Nanobody mutations against a Methylosinus S24 family peptidase

The target is an S24 family peptidase from Methylosinus, or possibly one domain of it: MGFNGKTRAATPDAAQLIRSTGFSMAPTIADRALIMVDRFSRDVVDGEIYVVSLGDEVRIKRVHKAISGKITLESDNDDKRLFPDEELSPADSMQLRVRGRAFWTEKEL

The starting nanobody, numbered sequentially along its chain, is: QVQLQESGGGLVEAGGSLRLSCLGSGLIGSFILLGWFRQAPGKEREFVASILTVDDETNYADSVKGRFTISRDNAKNTVYLQMSSLKPEDTAVYYCAGLSSSLISVWGQGTQVTVSS

Predicted structure:
Amino acid sequence: MGFNGKTRAATPDAAQLIRSTGFSMAPTIADRALIMVDRFSRDVVDGEIYVVSLGDEVRIKRVHKAISGKITLESDNDDKRLFPDEELSPADSMQLRVRGRAFWTEKEL
Amino acid sequence: QVQLQESGGGLVEAGGSLRLSCLGSGLIGSFILLGWFRQAPGKEREFVASILTVDDETNYADSVKGRFTISRDNAKNTVYLQMSSLKPEDTAVYYCAGLSSSLISVWGQGTQVTVSS
């Protein structure tokens, strides 16, 4: 809803195109949609969408930073049995790598 | 960016105690989470302990619960790991880590702890 067209501008060297897989961010990001990623984000903005990795697993999730300091990865898909939100353990929080902010995705016509 | 430097490692006999310190080059209170990890030769780095800076809530790996205590002293800008009842399997390089509000992890260079039987 506020995802596309509301992001800060990225320089050409900061932007990267990737292709999503799966339905965890539907309808915000469709399966196999192209996504543009700003790799030069200094601060995670609460509630924005990021490409993140834990170990070898790369994910696209909405990141929440609670006032307590706890981190939650939200799936935008409302089917929470298949696509639950994940409150990270302290161990996972320390090992999380934020790869960049997703600021644009293609739409199906 | 705040840098982290560990100290206090060394050789200690099984059953002994050791306190590790982690000094920040800037305010460690600026991290949202501080912690200790360890890595034994040929193994993956594993979580040991963490402390949230907002309320000092602590968390521990099951393997160290009851034996290790994480704490911090903001006046000294230092995070501690008090280790007691040490076992040979605690032998590892111990790393201090901090998670910034930008969700960037900062890691120290590590300090060796060796527990002999």
């Amino acid at each position: 809803m506020g995802f596309n067209g509301k992001t800060r501008a990225a320089t050409p060297d900061a932007a990267q195109l990737i292709r999503s897989t799966g339905f965890s961010m539907a309808p915000t990001i469709a399966d196999r949609a192209l996504i543009m990623v700003d790799r030069f984000s200094r601060d995670v903005v609460d509630g924005e969408i990021y490409v993140v990795s834990l170990g070898d697993e790369v994910r696209i999730k909405r990141v929440h930073k609670a006032i307590s300091g706890k981190i939650t990865l939200e799936s935008d898909n409302d089917d929470k049995r298949l696509f639950p939100d994940e409150e990270l353990s302290p161990a996972d929080s320390m090992q999380l790598r934020v790869r960049g902010r997703a600021f644009w995705t293609e739409k199906e016509l | 960016q705040v840098q982290l430097q560990e100290s206090g490692g060394g050789l200690v006999e099984a059953g002994g105690s050791l306190r590790l310190s982690c000094l920040g080059s800037g305010l460690i209170g600026s991290f949202i989470l501080l912690g200790w990890f360890r890595q034994a030769p040929g193994k993956e780095r594993e979580f040991v302990a963490s402390i949230l800076t907002v309320d000092d809530e602590t968390n521990y790996a099951d393997s160290v619960k009851g034996r290790f205590t994480i704490s911090r002293d903001n006046a000294k800008n230092t995070v501690y790991l008090q280790m007691s009842s040490l076992k040979p399997e605690d032998t590892a390089v111990y790393y201090c880590a901090g998670l910034s509000s930008s969700l960037i992890s900062v890691w120290g260079q590590g300090t060796q702890v060796t527990v002999s039987s």

All structures and binding effects here are computed, so however plausible they seem, they remain unmeasured predictions.

1. Q: How does G98I, in CDR3, compare with the starting nanobody, the first reference? A: It is expected to be a much weaker binder. G98 only grazes the target's M94, and with isoleucine the complex cannot be modelled reliably. There may be no room for a branched side chain here.

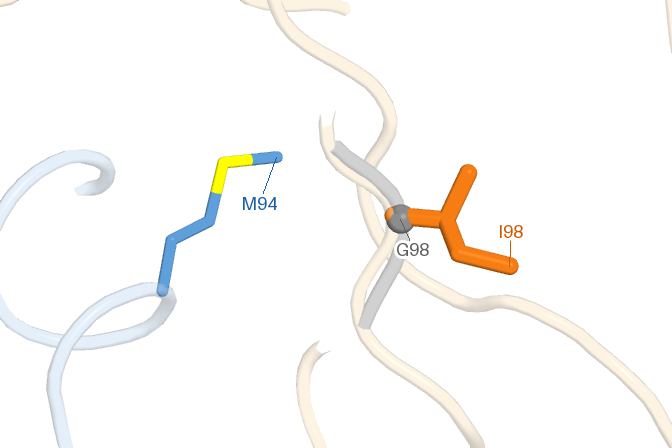
G98I beside the target's M94, with the old side chain in gray, the new one in orange and target residues in blue. Here and below, any dashes link polar atoms that lie close in one sampled model; some don't hold up in repeat predictions, and the text doesn't count them.

2. Q: What does L99K do in CDR3? A: It gives a design expected to be a stronger binder, which becomes the reference. Leucine rests against the target's S93. Lysine keeps that contact, reaches M94 and hydrogen-bonds to the backbone of S93 and L96, while the binder's L52 picks up the target's K70. Lysine's amine probably suits the backbone carbonyls exposed where this short target helix ends.

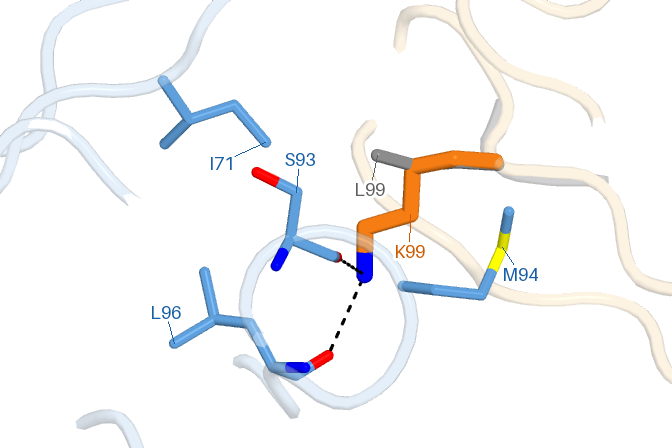
L99K with the target's I71, S93, M94 and L96.

3. Q: With K99 in place, what follows from L52Y in CDR2? A: A stronger binder is expected, and the reference now carries both Y52 and K99. Leucine lies against the target's G69 and K70, and tyrosine extends that coverage to P90. Aromatic rings sit well against proline, and bridging the target's strand and helix likely explains the gain.

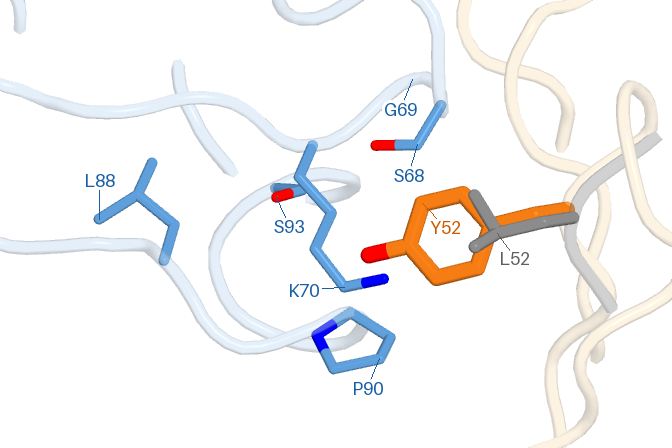
L52Y with the target's G69, K70 and P90.

4. Q: How does Y52W/V54R/S102R, spanning CDR2 and CDR3, fare? A: This design is expected to be a weaker binder, so the reference stands. W52 meets the same target residues as tyrosine. R54 keeps valine's contact with the target's S68 and adds a hydrogen bond to the I67 backbone. R102 forms a salt bridge with the target's D43, which serine only brushes. These contacts do not explain the decline, and no single mutation can be blamed.

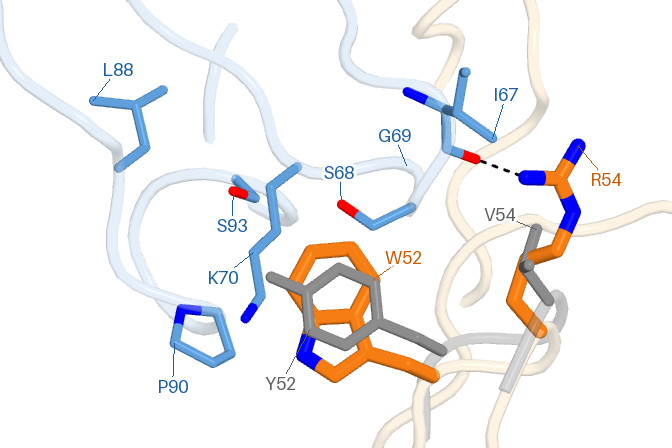
Y52W and V54R with the target's I67, S68, G69, K70 and P90.

5. Q: What is the effect of G29S in CDR1? A: Predicted binding is about the same, and the reference keeps glycine. Neither residue makes lasting contact with the target, so the added hydroxyl presumably has little to act on.

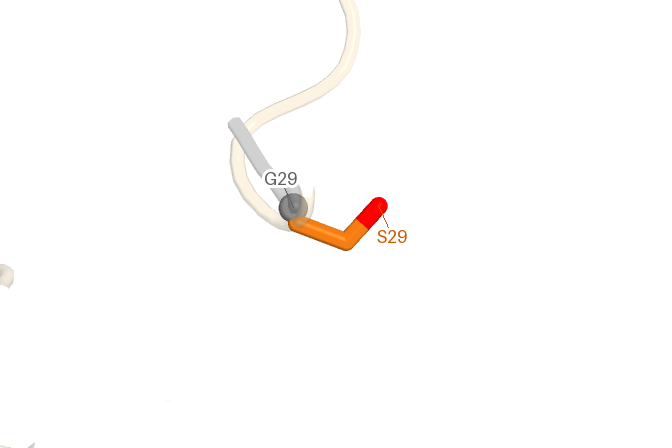
G29S, with no target residue near enough to be drawn.

6. Q: What happens with V54A in CDR2? A: The design is expected to bind about as well as the reference and is not carried forward. Alanine touches the target's S68 just as valine does, and the binder's L103 gains contact with the target's V98. Valine's extra methyl groups seem to add little.

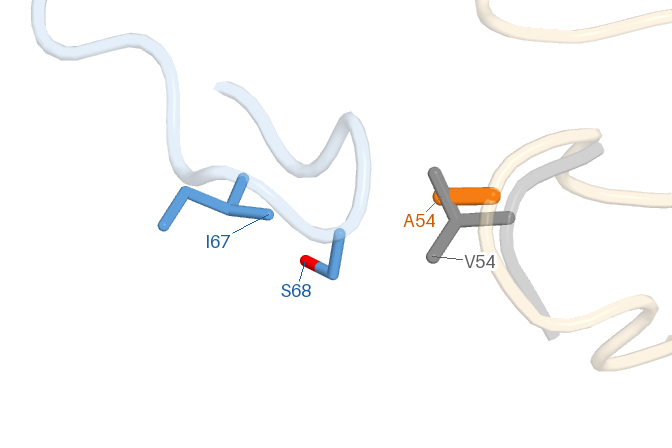
V54A with the target's I67 and S68.

7. Q: How does S100D, in CDR3, compare? A: Little change in binding is expected, and the reference stays. Neither serine nor aspartate engages the target steadily, so the new charge has no partner there. The binder's K99 no longer leans on the target's S93, apparently at little cost.

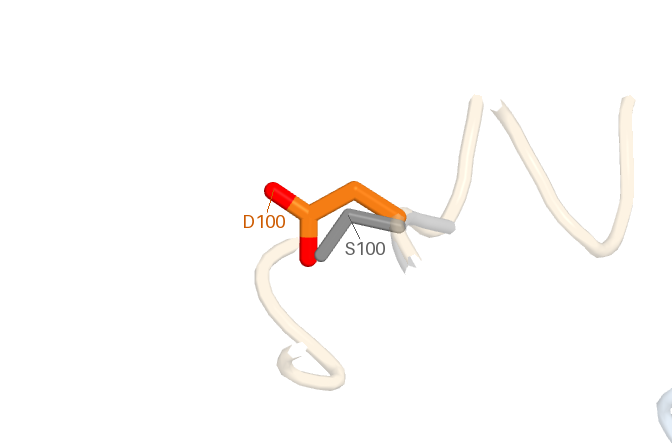
S100D, with no target residue close enough to show.

8. Q: What comes of Y52R in CDR2? A: A much weaker binder is expected, so tyrosine stays. Arginine hydrogen-bonds to the backbone of the target's G69 but gives up the ring's packing across G69, K70 and P90. The salt bridge from the binder's E57 to K70 also disappears. Lost packing, perhaps worsened by a positive charge near K70, is the likely cause.

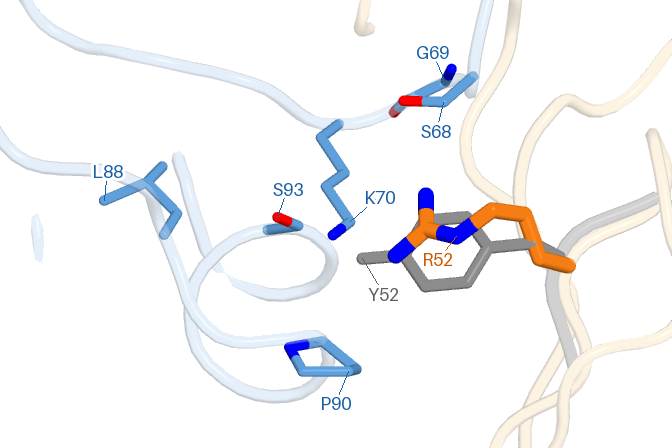
Y52R with the target's G69, K70 and P90.

9. Q: How does the nanobody respond to S50N in CDR2? A: It is expected to become a far weaker binder, and the mutation is dropped. Serine just skims the target's P90, whereas asparagine hydrogen-bonds to its backbone. However, the binder's L33 loses P90 and K99 stops resting on the target's S93. The larger side chain seems to gain its bond by unsettling the surrounding fit.

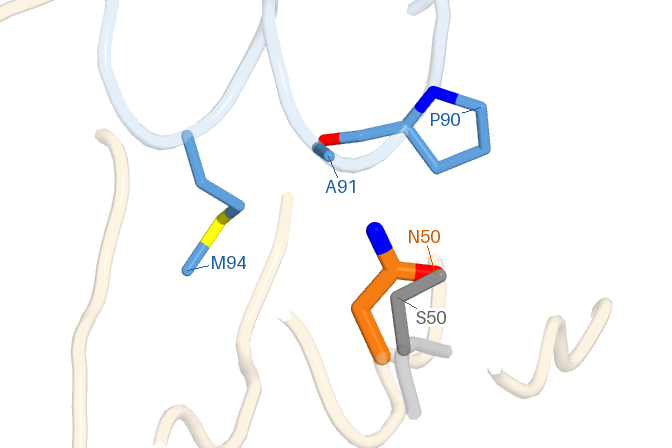
S50N with the target's P90, A91 and M94.

10. Q: What does L33F/K99G/S102Y, in CDR1 and CDR3, do? A: It is expected to make a much weaker binder and is set aside. No dependable bound arrangement emerges. In the reference, L33 nestles against the target's P90 and M94, K99 bonds to the S93 and L96 backbone, and S102 lightly meets R42, D43 and V44. Glycine cannot make lysine's side-chain bonds, and either ring might crowd its site, but the effects cannot be separated.

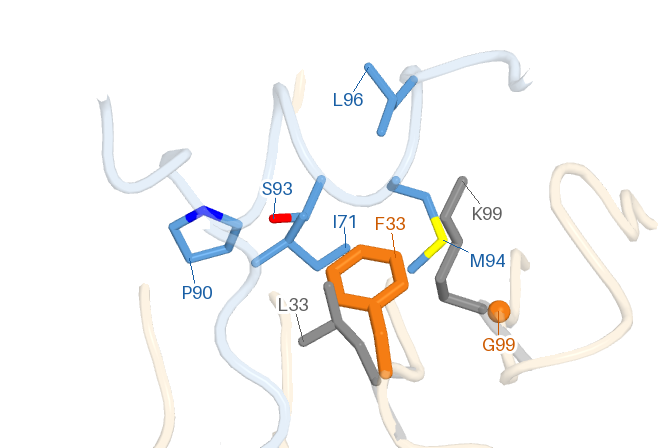
L33F and K99G, overlaid on the reference pose, with the target's P90, S93, M94 and L96.

11. Q: Where does L103Y, in CDR3, leave the design? A: It is expected to be a far weaker binder, so the reference keeps leucine. Leucine fits against the target's V44, K65 and I71. Tyrosine leaves K65, reaches S93, L96 and V98, and hydrogen-bonds to the side chain and backbone of S93. Meanwhile the binder's Y52 loses the target's G69 and P90, and K99 loses its packing against S93. The bigger ring probably shifts the binder, costing more than it gains locally.

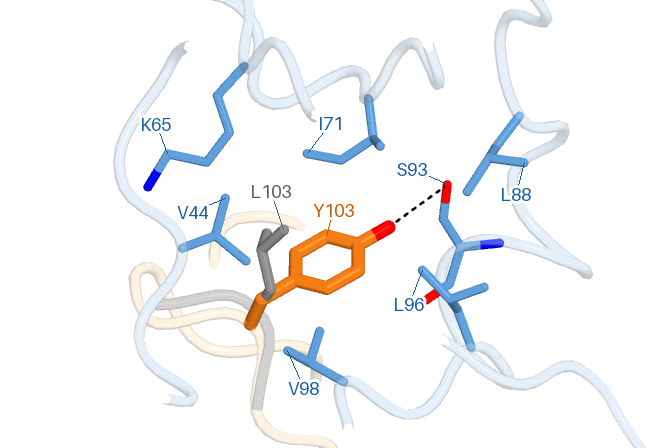
L103Y with the target's V44, K65, I71, S93, L96 and V98.

12. Q: What is the result of S50Y in CDR2? A: The expectation is a much weaker binder, and serine is retained. Tyrosine presses on the target's P90, which serine scarcely reaches, but the binder's F47 and N59 lose P90, and F37 loses the target's Q95. As with asparagine, extra bulk here appears to displace neighbouring contacts.

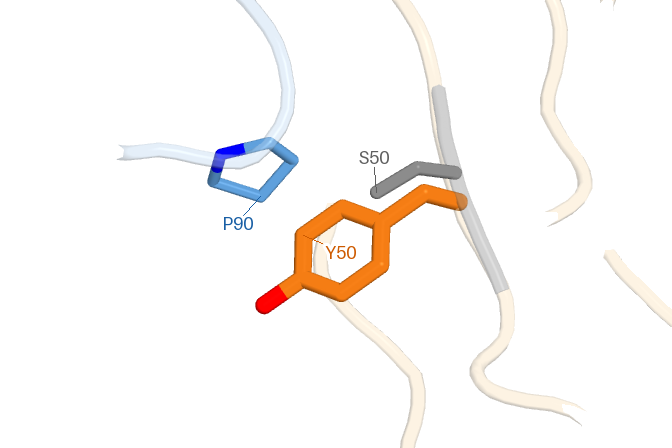
S50Y with the target's P90.

13. Q: How does Y52E, in CDR2, perform? A: This design is expected to be a far weaker binder, leaving the reference unchanged. Glutamate forms a salt bridge with the target's K70 but loses tyrosine's packing against G69, K70 and P90. Since both charges fare badly here, the site seems to need hydrophobic surface more than a charge partner.

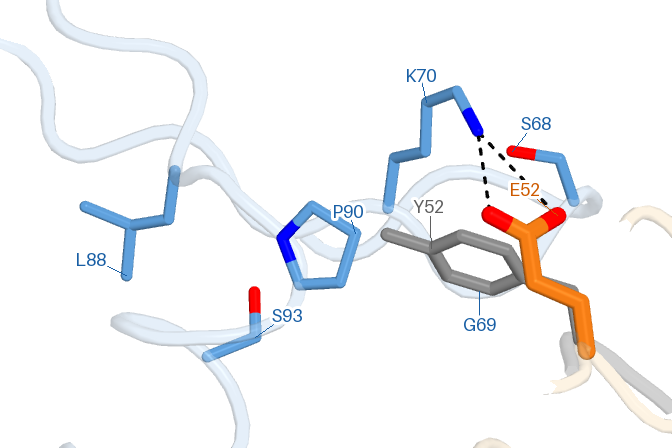
Y52E with the target's G69, K70 and P90.

14. Q: What does L103R do in CDR3? A: A much weaker binder is the expected result, and it is not adopted. The binding geometry becomes uncertain, so no new contacts can be described. Leucine's site includes the target's hydrophobic V44 and I71 and positive K65, plausibly a poor home for a long, positively charged side chain.

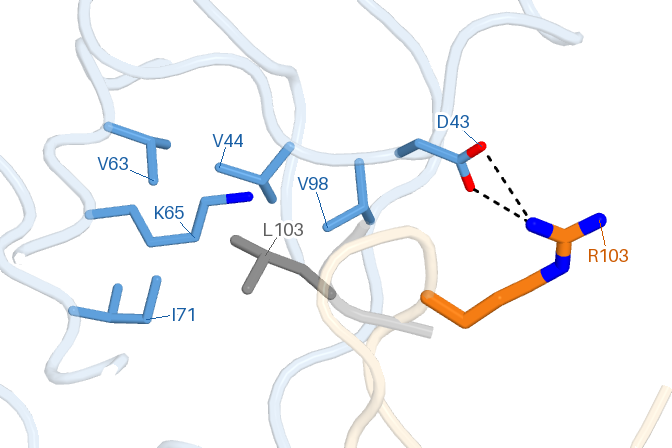
L103R with the target's V44, K65, I71 and V98.

15. Q: How does G35S/S50L/A97L, with a mutation in each CDR, compare? A: It is expected to be a far weaker binder, and the reference holds. The nanobody cannot be placed on the target with confidence. In the reference, G35 and A97 lie by the target's M94 and S50 by P90. Enlarging them all may leave too little space for that helix, though no mutation is isolated here.

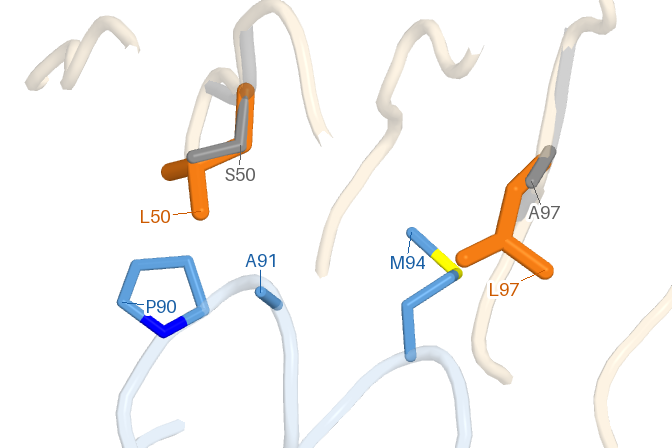
S50L and A97L, overlaid on the reference pose, with the target's P90, A91 and M94.

16. Q: What follows from G29S/E57S/I104R, across the three CDRs? A: The design is expected to be a stronger binder and becomes the reference. S29 stays clear of the target, and S57 gives up glutamate's salt bridge with the target's K70. Where isoleucine only grazes the target's R42, R104 lies against D43 and forms a salt bridge with it, despite the like charge of R42 nearby. That pairing is a plausible source of the gain, and G29S alone changes little, but the effects of E57S and I104R cannot be told apart.

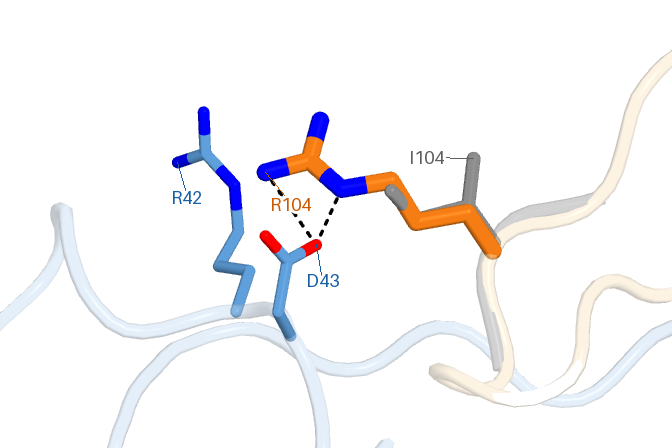
I104R with the target's R42 and D43.

17. Q: On this reference, what does G35E do in CDR1? A: It is expected to produce a much weaker binder, so glycine remains. Glycine sits at the edge of contact with the target's M94, and with glutamate no trustworthy complex is predicted. A larger, charged group probably cannot be accommodated beside that hydrophobic methionine.

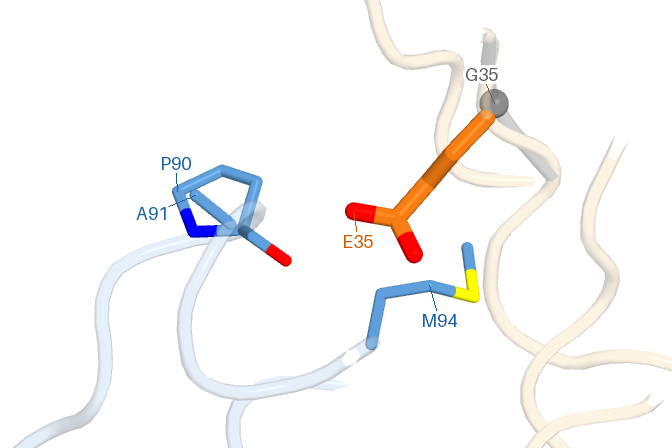
G35E, overlaid on the reference pose, with the target's P90, A91 and M94.

18. Q: How does S102W, in CDR3, turn out? A: The design is expected to be a far weaker binder and is not kept. In the current reference, S102 touches and hydrogen-bonds to the target's D43, and its backbone bonds to that of V44. Tryptophan leaves the binding mode unresolved. Its bulk likely prevents this close approach, consistent with the combinations containing R102 or Y102.

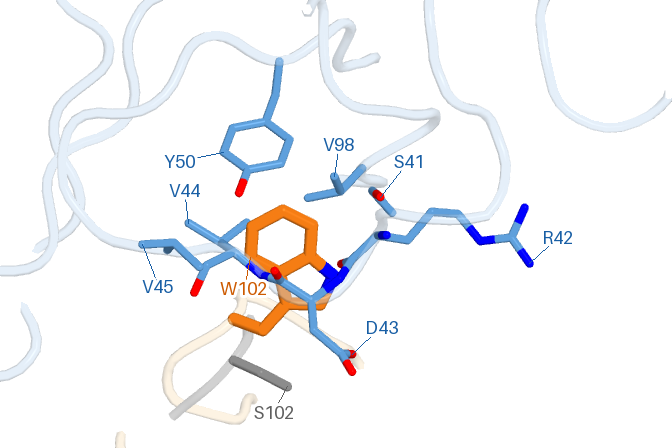
S102W, overlaid on the reference pose, with the target's R42, D43 and V44.

The best design overall is design 16, which carries G29S/L52Y/E57S/L99K/I104R. It has a confidently modelled interface and is expected to be a much stronger binder than the starting nanobody.

Its sequence is: QVQLQESGGGLVEAGGSLRLSCLGSGLISSFILLGWFRQAPGKEREFVASIYTVDDSTNYADSVKGRFTISRDNAKNTVYLQMSSLKPEDTAVYYCAGKSSSLRSVWGQGTQVTVSS

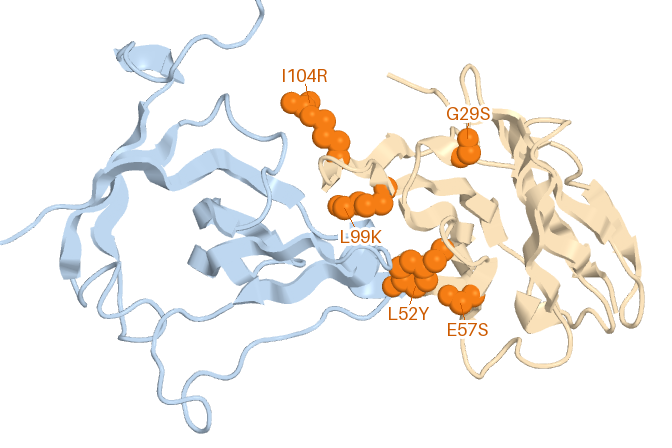
The whole final complex, with the target in pale blue, the binder in pale orange and side chains that differ from the start as orange spheres.

Against this target, the predictions favor a close, largely hydrophobic fit around the helix bearing P90, A91 and M94. The binder supplies it through L33, A97 and the framework aromatics F37, F47 and W107, with glycine at 35 and 98 and serine at 50 apparently leaving the necessary room. They favor tyrosine at binder position 52, spanning the target's G69, K70 and P90, and lysine at 99, bonding to the target's backbone at S93 and L96.

Further along CDR3, they favor a small polar residue at 102 beside the target's D43, and leucine at 103 against V44, K65 and I71. Arginine at 104, paired with D43, is supported only as part of a combination, which also suggests that the salt bridge from binder position 57 is dispensable. Binder positions 29, 54 and 100 tolerate the modest changes tried.

The predictions disfavor extra bulk at binder positions 35, 50, 98, 102 and 103, and charge at 52. Above all, they disfavor gaining a hydrogen bond or salt bridge at the expense of the packing around the target's P90.